# Side-chain swaps in a minibinder against a DUF427 protein

The target is a DUF427 domain-containing protein from Alphaproteobacteria, possibly a single domain of it.

Target sequence: MRKKIEAAKANGYRIDLTPHIGWARVSWRGQVIAESDQALVLNETRHNPVIYFPRADAQMSLMQRTAHRSHCSFKGDASYFSLVAGESRAENAVWSYENPISEVAGIKDHLAFYTKAMGADFGIEVEA

Starting binder, 63 residues: MKRKLFIPYEDAQIKTEEDKLEFSDEIREILGVKVTLTDDGVLIEDLKDDEDIEFILSMMVSP

Here is the predicted structure of the unmutated complex.
Amino acid sequence: MRKKIEAAKANGYRIDLTPHIGWARVSWRGQVIAESDQALVLNETRHNPVIYFPRADAQMSLMQRTAHRSHCSFKGDASYFSLVAGESRAENAVWSYENPISEVAGIKDHLAFYTKAMGADFGIEVEA
Amino acid sequence: MKRKLFIPYEDAQIKTEEDKLEFSDEIREILGVKVTLTDDGVLIEDLKDDEDIEFILSMMVSP
């Protein structure tokens, strides 16, 4: 609800996108699956910063879209991908806001990854 | 119908007593719900629907 979002912002809730300075790299099972000097950092109240990678800089051939979805009132609807390489899989380890709300429009056509730092055991690591 | 939600402090990244108080006041003010700070997390009661739950979770849980 837009009204509740504006109330949260009036109470100090923050959400913004800033350029990541330099290169960022995502590795899974010893393989680089995304690498970019055009990545974005999404900063949000009570969230760890999340690095979003342009799809053009990711190995999309290792990713399979799934039926899983989630909703964030401040970002929109997220679609999910599993990572697949040979017999190895990381189910729903990648998300993307394909139609983000205007405040975070910059993450359109970007991917984010569940990492060990976020408590996931997929074996995905981000070097930024 | 009245719903409940329990959020452990670790999941909400609420680390200080001041953070606990600020978050609870914010949720009460925005949604008009009952908020109890327990030893292990935030108990939120009198939630009206799934939209309110999604709103709270959006404020503190990735993605």

The site on the target takes in an N-terminal helix bearing Lys4, Ala8 and Asn11, a loop with Arg46 and His47, the stretch from His71 to Lys75, and the aromatic residues Tyr13, Trp95 and Tyr97. The binder meets it with two helices and adjoining loops.

All structures are computed, and every binding outcome is a prediction rather than a measurement. Each design applies swaps to the running best binder and is compared with it.

## Design 1: Glu54 to Tyr, Phe55 to Leu

Computed binding goes down with this pair, and the binder has no reliable placement. In the starting design's second helix, Glu54 rests against target His71, and Phe55 against target Lys4, Ile5 and Phe74. Leucine may fill that space less well, though tyrosine could also be responsible.

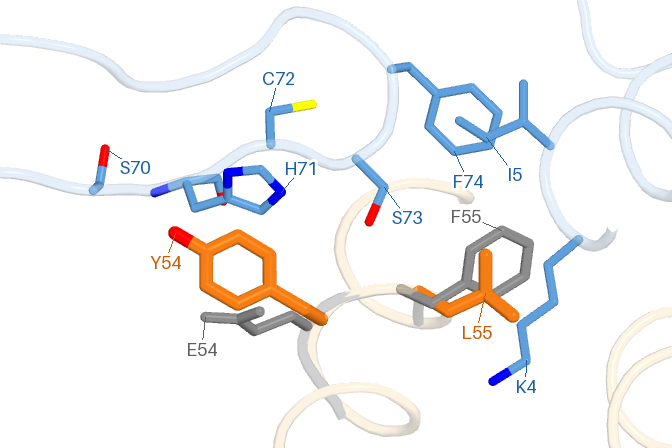
Phe55 to Leu and Glu54 to Tyr, overlaid on the earlier pose near target Lys4, His71 and Phe74, with old side chains gray, new ones orange and target residues blue. These views use one predicted model apiece and draw its polar contacts as dashes; the text follows the consensus of the predictions, so the two can differ.

## Design 2: Val61 to Trp, Pro63 to Phe

Predicted affinity is lower, with an uncertain pose. Binder Val61 only grazes target His47, while the terminal Pro63 lies against target Trp95 and hydrogen-bonds through its backbone to Tyr97. Two large rings may crowd this end.

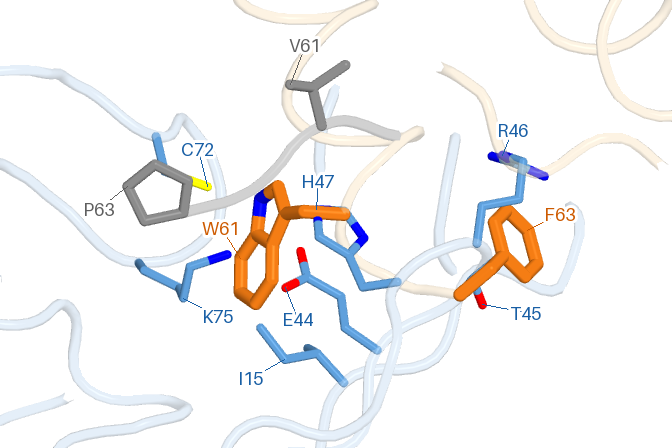
Pro63 to Phe and Val61 to Trp, overlaid on the earlier pose near target His47 and Lys75.

## Design 3: Glu51 to Met, Ser58 to Glu

These swaps lower computed binding and leave the pose unresolved. Methionine cannot keep Glu51's salt bridge to target Lys4. Binder Ser58 nestles against target Cys72, Ser73 and Phe74, hydrogen-bonding to Ser73, where a longer, charged side chain probably fits poorly.

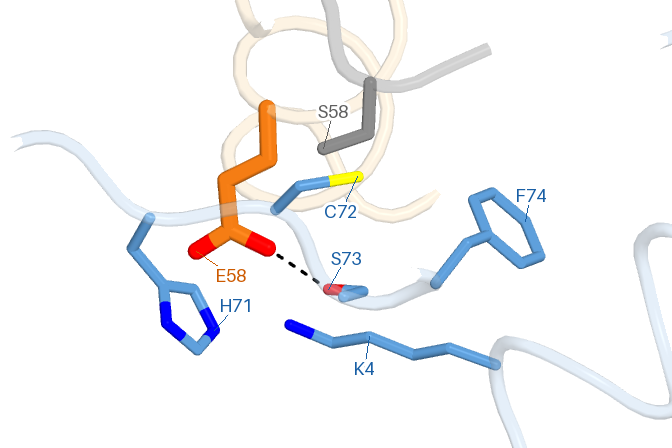
Ser58 to Glu beside target Cys72, Ser73 and Phe74.

## Design 4: Asp52 to Lys, Pro63 to Arg

Predicted affinity is lower, and no dependable complex emerges. Binder Asp52 forms a salt bridge with target Lys4, so reversing its charge may bring repulsion. Arginine also removes the compact ring beside target Trp95.

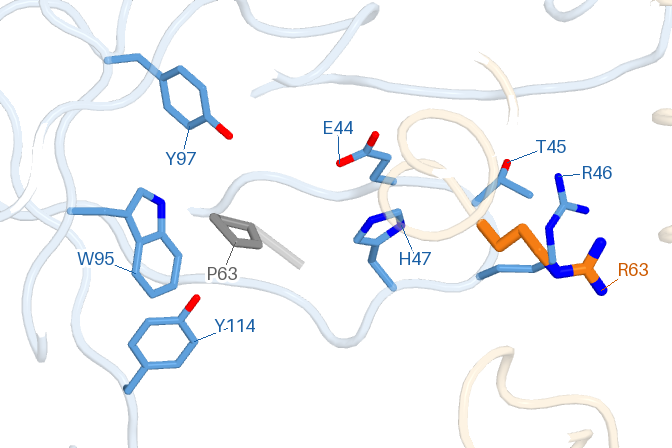
Pro63 to Arg, overlaid on the earlier pose near target Trp95 and Tyr97.

## Design 5: Glu29 to His, Phe55 to Asp

Computed binding goes down, leaving the placement in doubt. Glu29, in the binder's first helix, merely brushes target Asn11. Aspartate at 55 seems the costlier swap, putting a charge where a ring covered target Ile5 and Phe74.

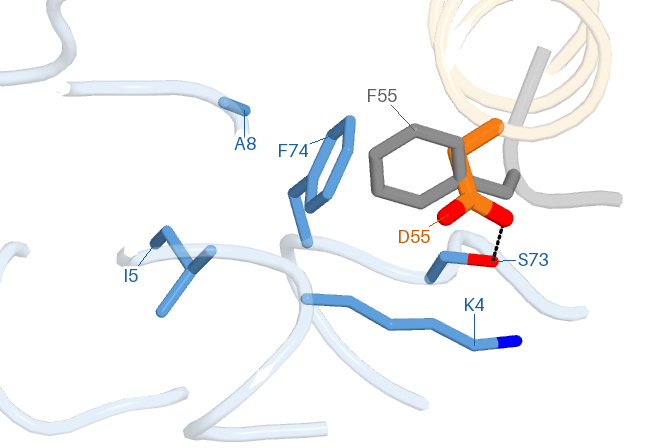
Phe55 to Asp beside target Lys4, Ile5 and Phe74.

## Design 6: Phe23 to Leu, Glu51 to Pro

The pair gives lower predicted affinity and no trustworthy pose. Leucine shrinks the first-helix side chain leaning on target Arg46. Proline gives up the salt bridge to target Lys4 and may disturb the binder's second helix.

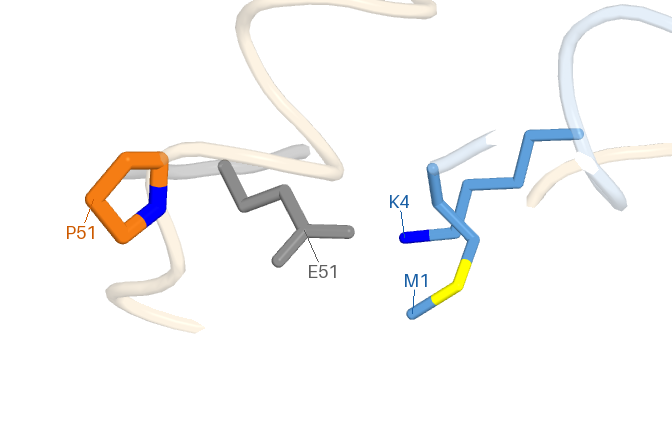
Glu51 to Pro, overlaid on the earlier pose near target Met1 and Lys4.

## Design 7: Glu54 to Arg, Met59 to Gln, Ser62 to His

Computed binding goes down, without a settled pose. Binder Met59 lies against target Tyr13 and Phe74, rings that probably suit polar glutamine less. The other swaps reverse the charge beside target His71 and add bulk near His47.

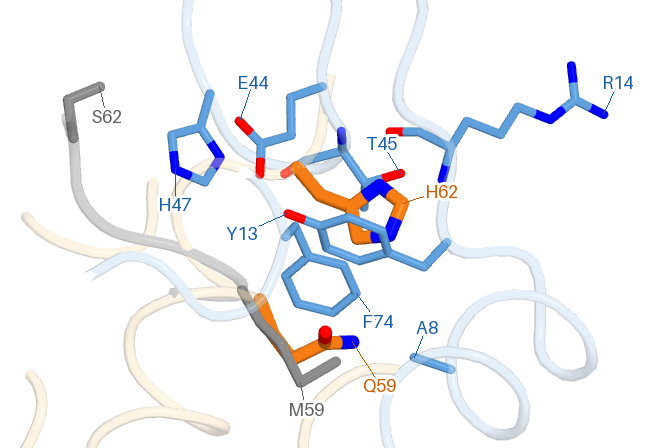
Ser62 to His and Met59 to Gln, overlaid on the earlier pose near target Tyr13, His47 and Phe74.

## Design 8: Phe23 to Ser, Val61 to Phe

Predicted affinity is much higher, and this becomes the running best. Ser23 hydrogen-bonds to target Arg46, where phenylalanine only leaned. Binder Asp19 now meets Arg46 too, and binder Lys15 pairs backbone to backbone with it and touches target His47.

Binder Gln13 loses Arg46, and Phe55 loses target Ile5 and Phe74. Since Phe61 makes no lasting contact, the likelier explanation is that small, polar serine lets the binder close around the arginine, though the swaps come together.

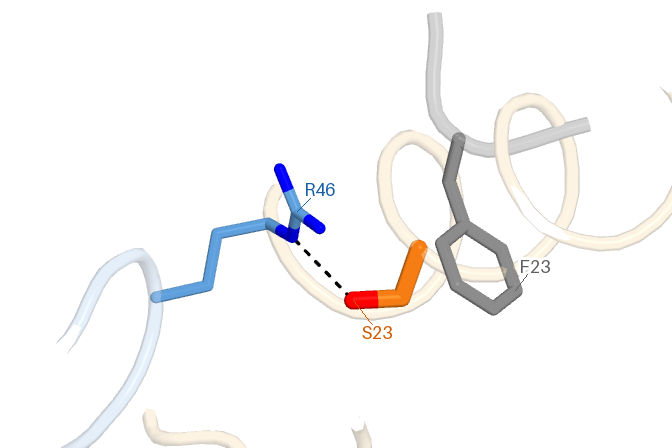
Phe23 to Ser beside target Arg46.

## Design 9: Ile30 to Val, Glu54 to Pro

Computed binding goes down sharply, and the pose becomes unreliable. Valine shortens a first-helix side chain covering target Lys4, Ala7 and Ala8. Binder Glu54 now hydrogen-bonds to target His71 and Ser73; proline cannot replace those bonds and may kink the helix.

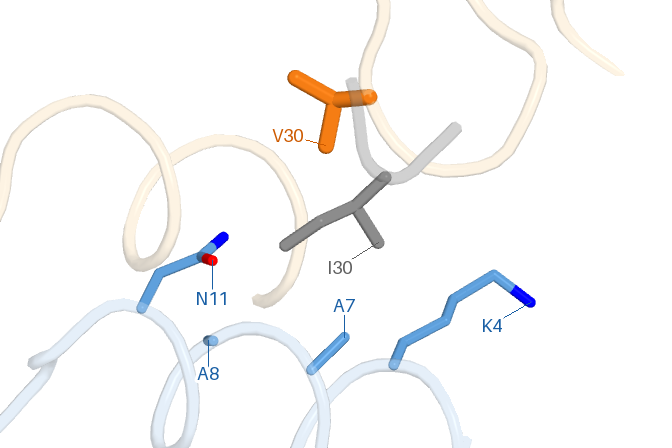
Ile30 to Val, overlaid on the earlier pose near target Lys4, Ala7 and Ala8.

## Design 10: Ser23 to Gly, Glu29 to Thr, Pro63 to Lys

Predicted affinity is far lower, with no clear placement. Glycine removes the hydroxyl facing target Arg46, and lysine replaces the proline lying against target Trp95. Either seems more consequential than altering Glu29's faint contact with target Asn11.

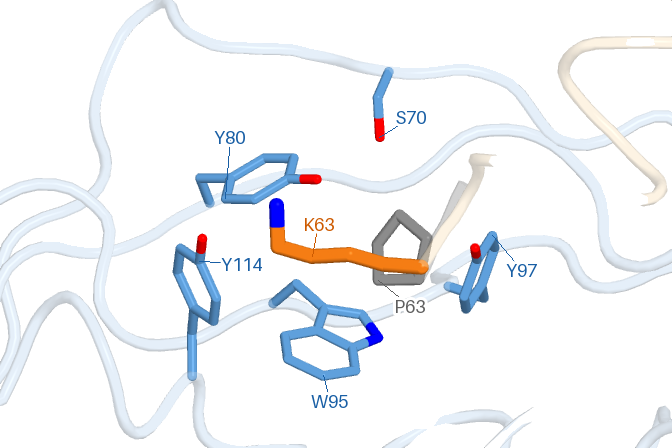
Pro63 to Lys beside target Trp95, Tyr97 and Tyr114.

## Design 11: Ser23 to Ala, Pro63 to Glu

Here computed binding goes down steeply, and the pose is uncertain. Alanine is small but offers target Arg46 no side-chain hydrogen bond. Glutamate may loosen the binder's terminus, whose backbone bonds to target Lys75 and Tyr97. The effects cannot be separated.

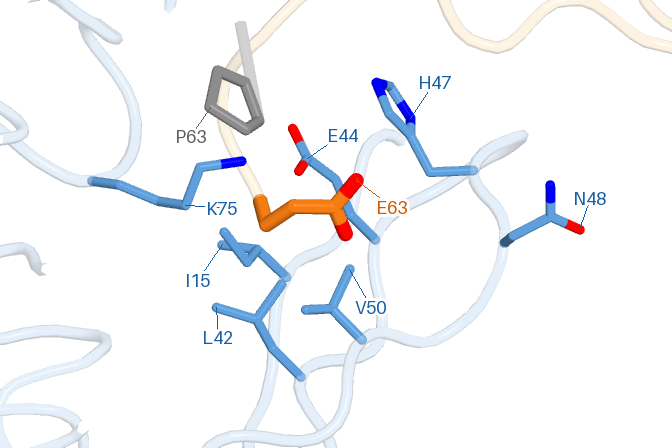
Pro63 to Glu, overlaid on the earlier pose near target His47 and Lys75.

## Design 12: Leu31 to Asn, Glu54 to Val

Predicted affinity is much lower, without a credible pose. Binder Leu31 lies along target Lys4, whose hydrocarbon stem plausibly prefers leucine to asparagine. Valine lacks the polar tip that Glu54 offers target His71 and Ser73.

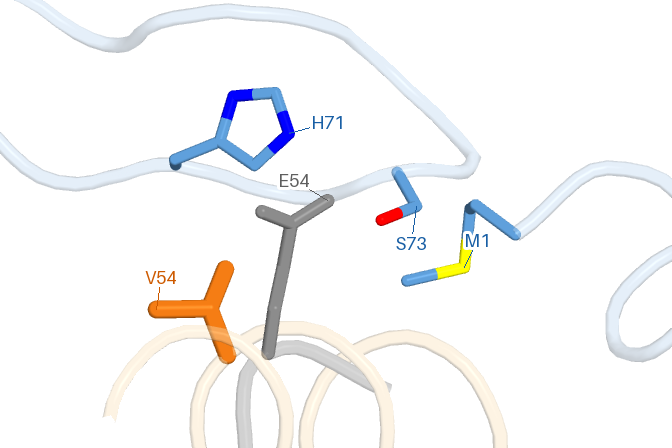
Glu54 to Val, overlaid on the earlier pose near target Met1, His71 and Ser73.

## Design 13: Glu10 to Leu, Glu26 to Gly

Computed binding goes down heavily, and the placement is unresolved. Binder Glu10, in a loop, scarcely reaches target Lys116. Glu26 touches target Ala8, hydrogen-bonds to Asn11 and forms a salt bridge with Arg46, so stripping its side chain, and perhaps weakening the helix, is the likelier cause.

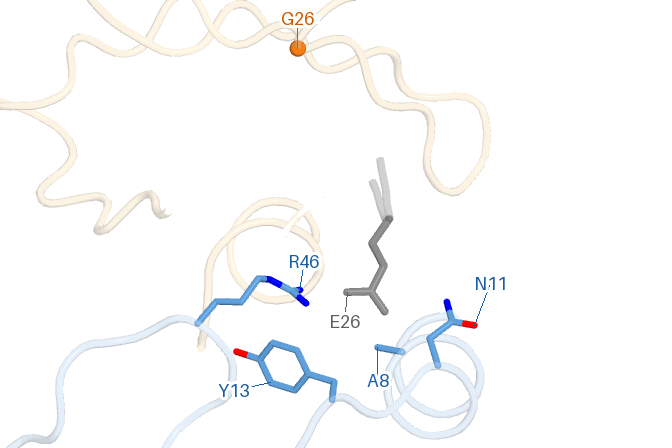
Glu26 to Gly, overlaid on the earlier pose near target Ala8, Asn11 and Arg46.

## Design 14: Ser23 to Leu, Glu26 to Ser, Glu51 to Arg

Predicted affinity is lower with these three swaps. Leu23 touches target Arg46 without serine's hydrogen bond, and binder Lys15 and Asp19 lose their hold on that loop. Ser26 only skims target Asn11, while Arg51 abandons target Met1 and Lys4. Binder Phe55 gains target Ile5, Ser73 and Phe74, apparently too little compensation.

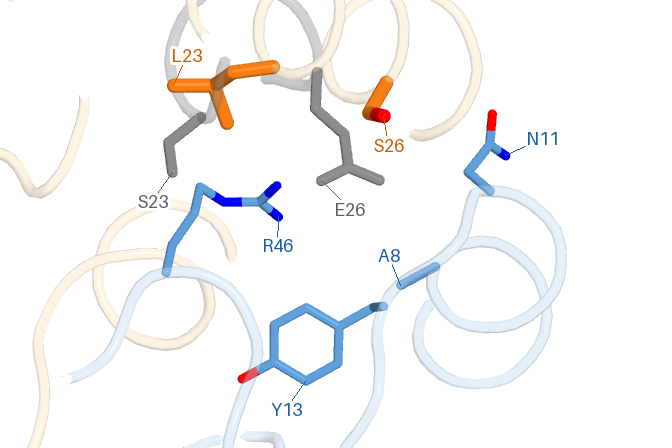
Glu26 to Ser and Ser23 to Leu beside target Asn11 and Arg46.

## Design 15: Glu10 to Lys, Glu26 to Met, Met59 to Ile

Computed binding goes up, making this the running best. Met26 gives up glutamate's polar bonds but spreads over target Ala8, Asn11 and Tyr13, while binder Glu22 takes up a salt bridge with target Arg46. Reach may therefore matter more than charge at 26.

Ile59 keeps methionine's contacts with target Tyr13, Phe74 and His47. Lys10 has no stable partner, and binder Lys15 loses its backbone bond to Arg46. No swap can be credited alone.

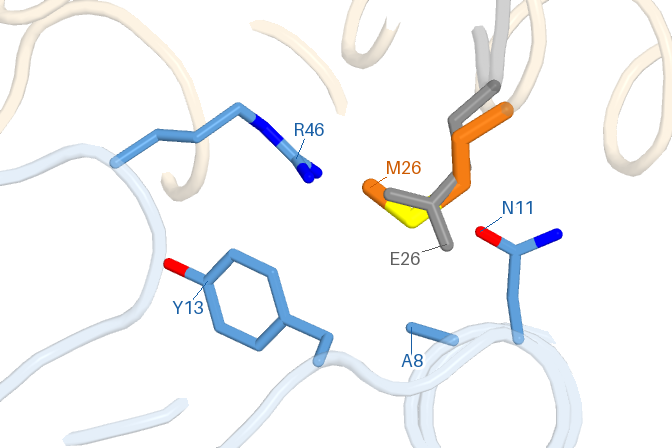
Glu26 to Met beside target Ala8, Asn11, Tyr13 and Arg46.

## Design 16: Glu22 to Gly, Ser62 to Pro

Predicted affinity is lower for this pair. Glycine forfeits the salt bridge to target Arg46. In the binder's tail, Pro62 meets target Tyr114 but loses serine's hydrogen bond to the His71 backbone and its contact with Cys72. Either polar loss could contribute.

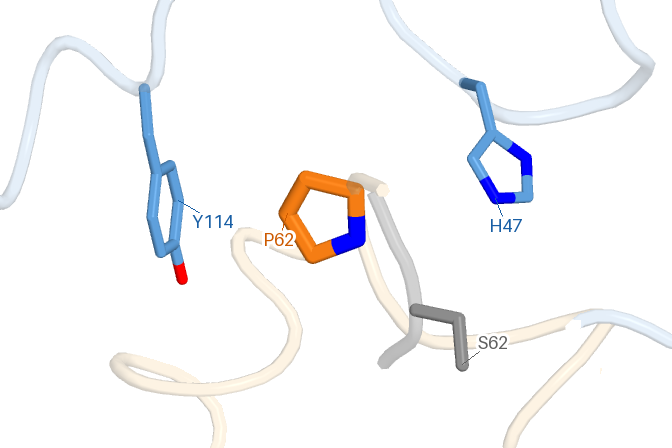
Ser62 to Pro near target His47 and Tyr114, with the old binder overlaid on the new pose.

## Design 17: Glu51 to Val, Glu54 to Trp

Computed binding goes down sharply, with no dependable pose. Binder Glu51 bonds to target Lys4 and the Met1 backbone, and Glu54 to target His71 and Ser73. Hydrophobic replacements probably leave these polar partners unsatisfied.

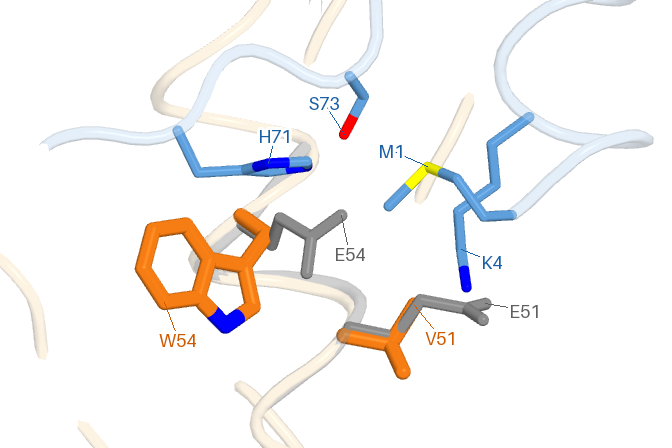
Glu54 to Trp and Glu51 to Val, overlaid on the earlier pose near target Met1, Lys4, His71 and Ser73.

## Design 18: Asp11 to Leu, Phe61 to Val

Predicted affinity is higher, and this becomes the running best. Neither position holds a target contact before or after, so direct contacts do not explain the gain. Elsewhere, binder Lys15 regains its backbone bond to target Arg46, and binder Gln13 stops resting against target His47. Valine's return at 61 hints that Ser23 drove the gain in design 8.

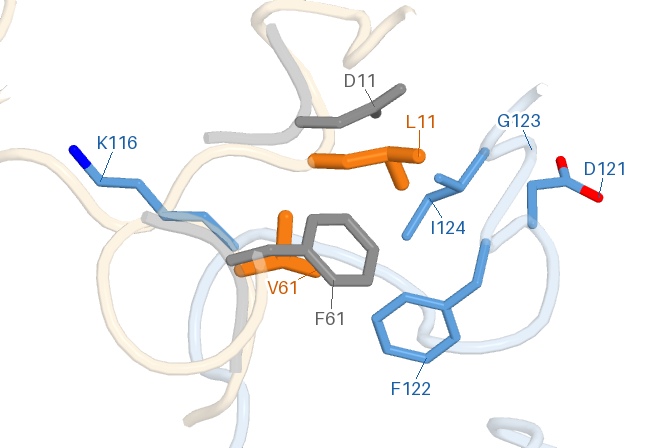
Asp11 to Leu and Phe61 to Val, shown with target Lys116, Asp121 and Phe122.

## Design 19: Phe6 to Glu, Pro63 to Asp

Computed binding goes down a long way, and the pose is doubtful. Phe6, on a binder strand, has no lasting target contact, so glutamate might act through the fold. Aspartate removes the proline ring from target Trp95 and Tyr114.

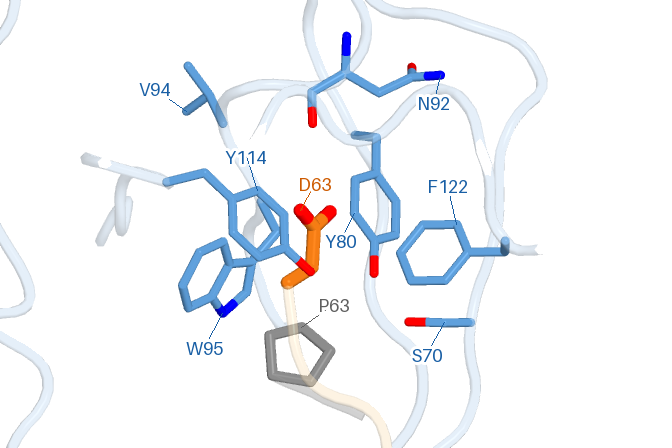
Pro63 to Asp, overlaid on the earlier pose near target Trp95 and Tyr114.

## What this target wants from a binder

Design 18 is the overall best, with a confidently modelled interface and much higher predicted affinity than the start. It carries forward Lys10, Leu11, Ser23, Met26 and Ile59.

Final sequence: MKRKLFIPYKLAQIKTEEDKLESSDMIREILGVKVTLTDDGVLIEDLKDDEDIEFILSIMVSP

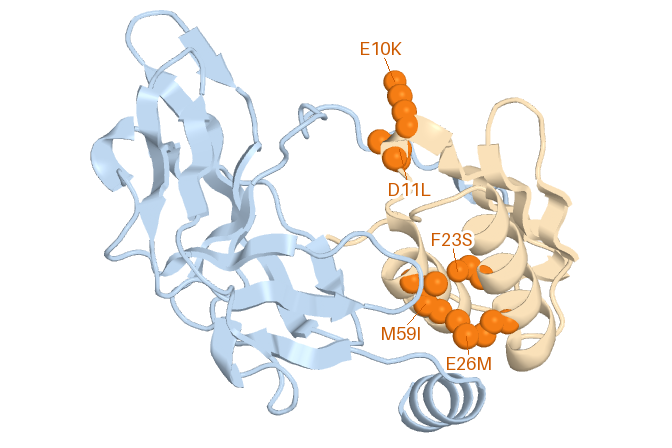
The final complex, with the target pale blue, the binder pale orange and side chains that differ from the start as orange spheres.

Around target Arg46, the predictions favor a small hydrogen-bonding side chain at binder position 23, supported by Asp19, an acid at 22 and the backbone of Lys15. Along the target's N-terminal helix, they favor a long side chain such as methionine at 26, hydrophobic Ile30 and Leu31, and acids at 51 and 52 for target Lys4.

Near target His71 to Phe74, the predictions favor glutamate at binder position 54, an aromatic ring at 55, serines at 58 and 62, and a hydrophobic residue at 59. Proline at 63 suits target Trp95 and Tyr114; every design replacing it has lower computed binding.

The predictions argue against prolines in the second helix, glycines at first-helix contacts, losing the acids at 51, 52 and 54, and polar replacements at 31, 55 and 59. Because the swaps always come in groups, each single-position preference remains an inference.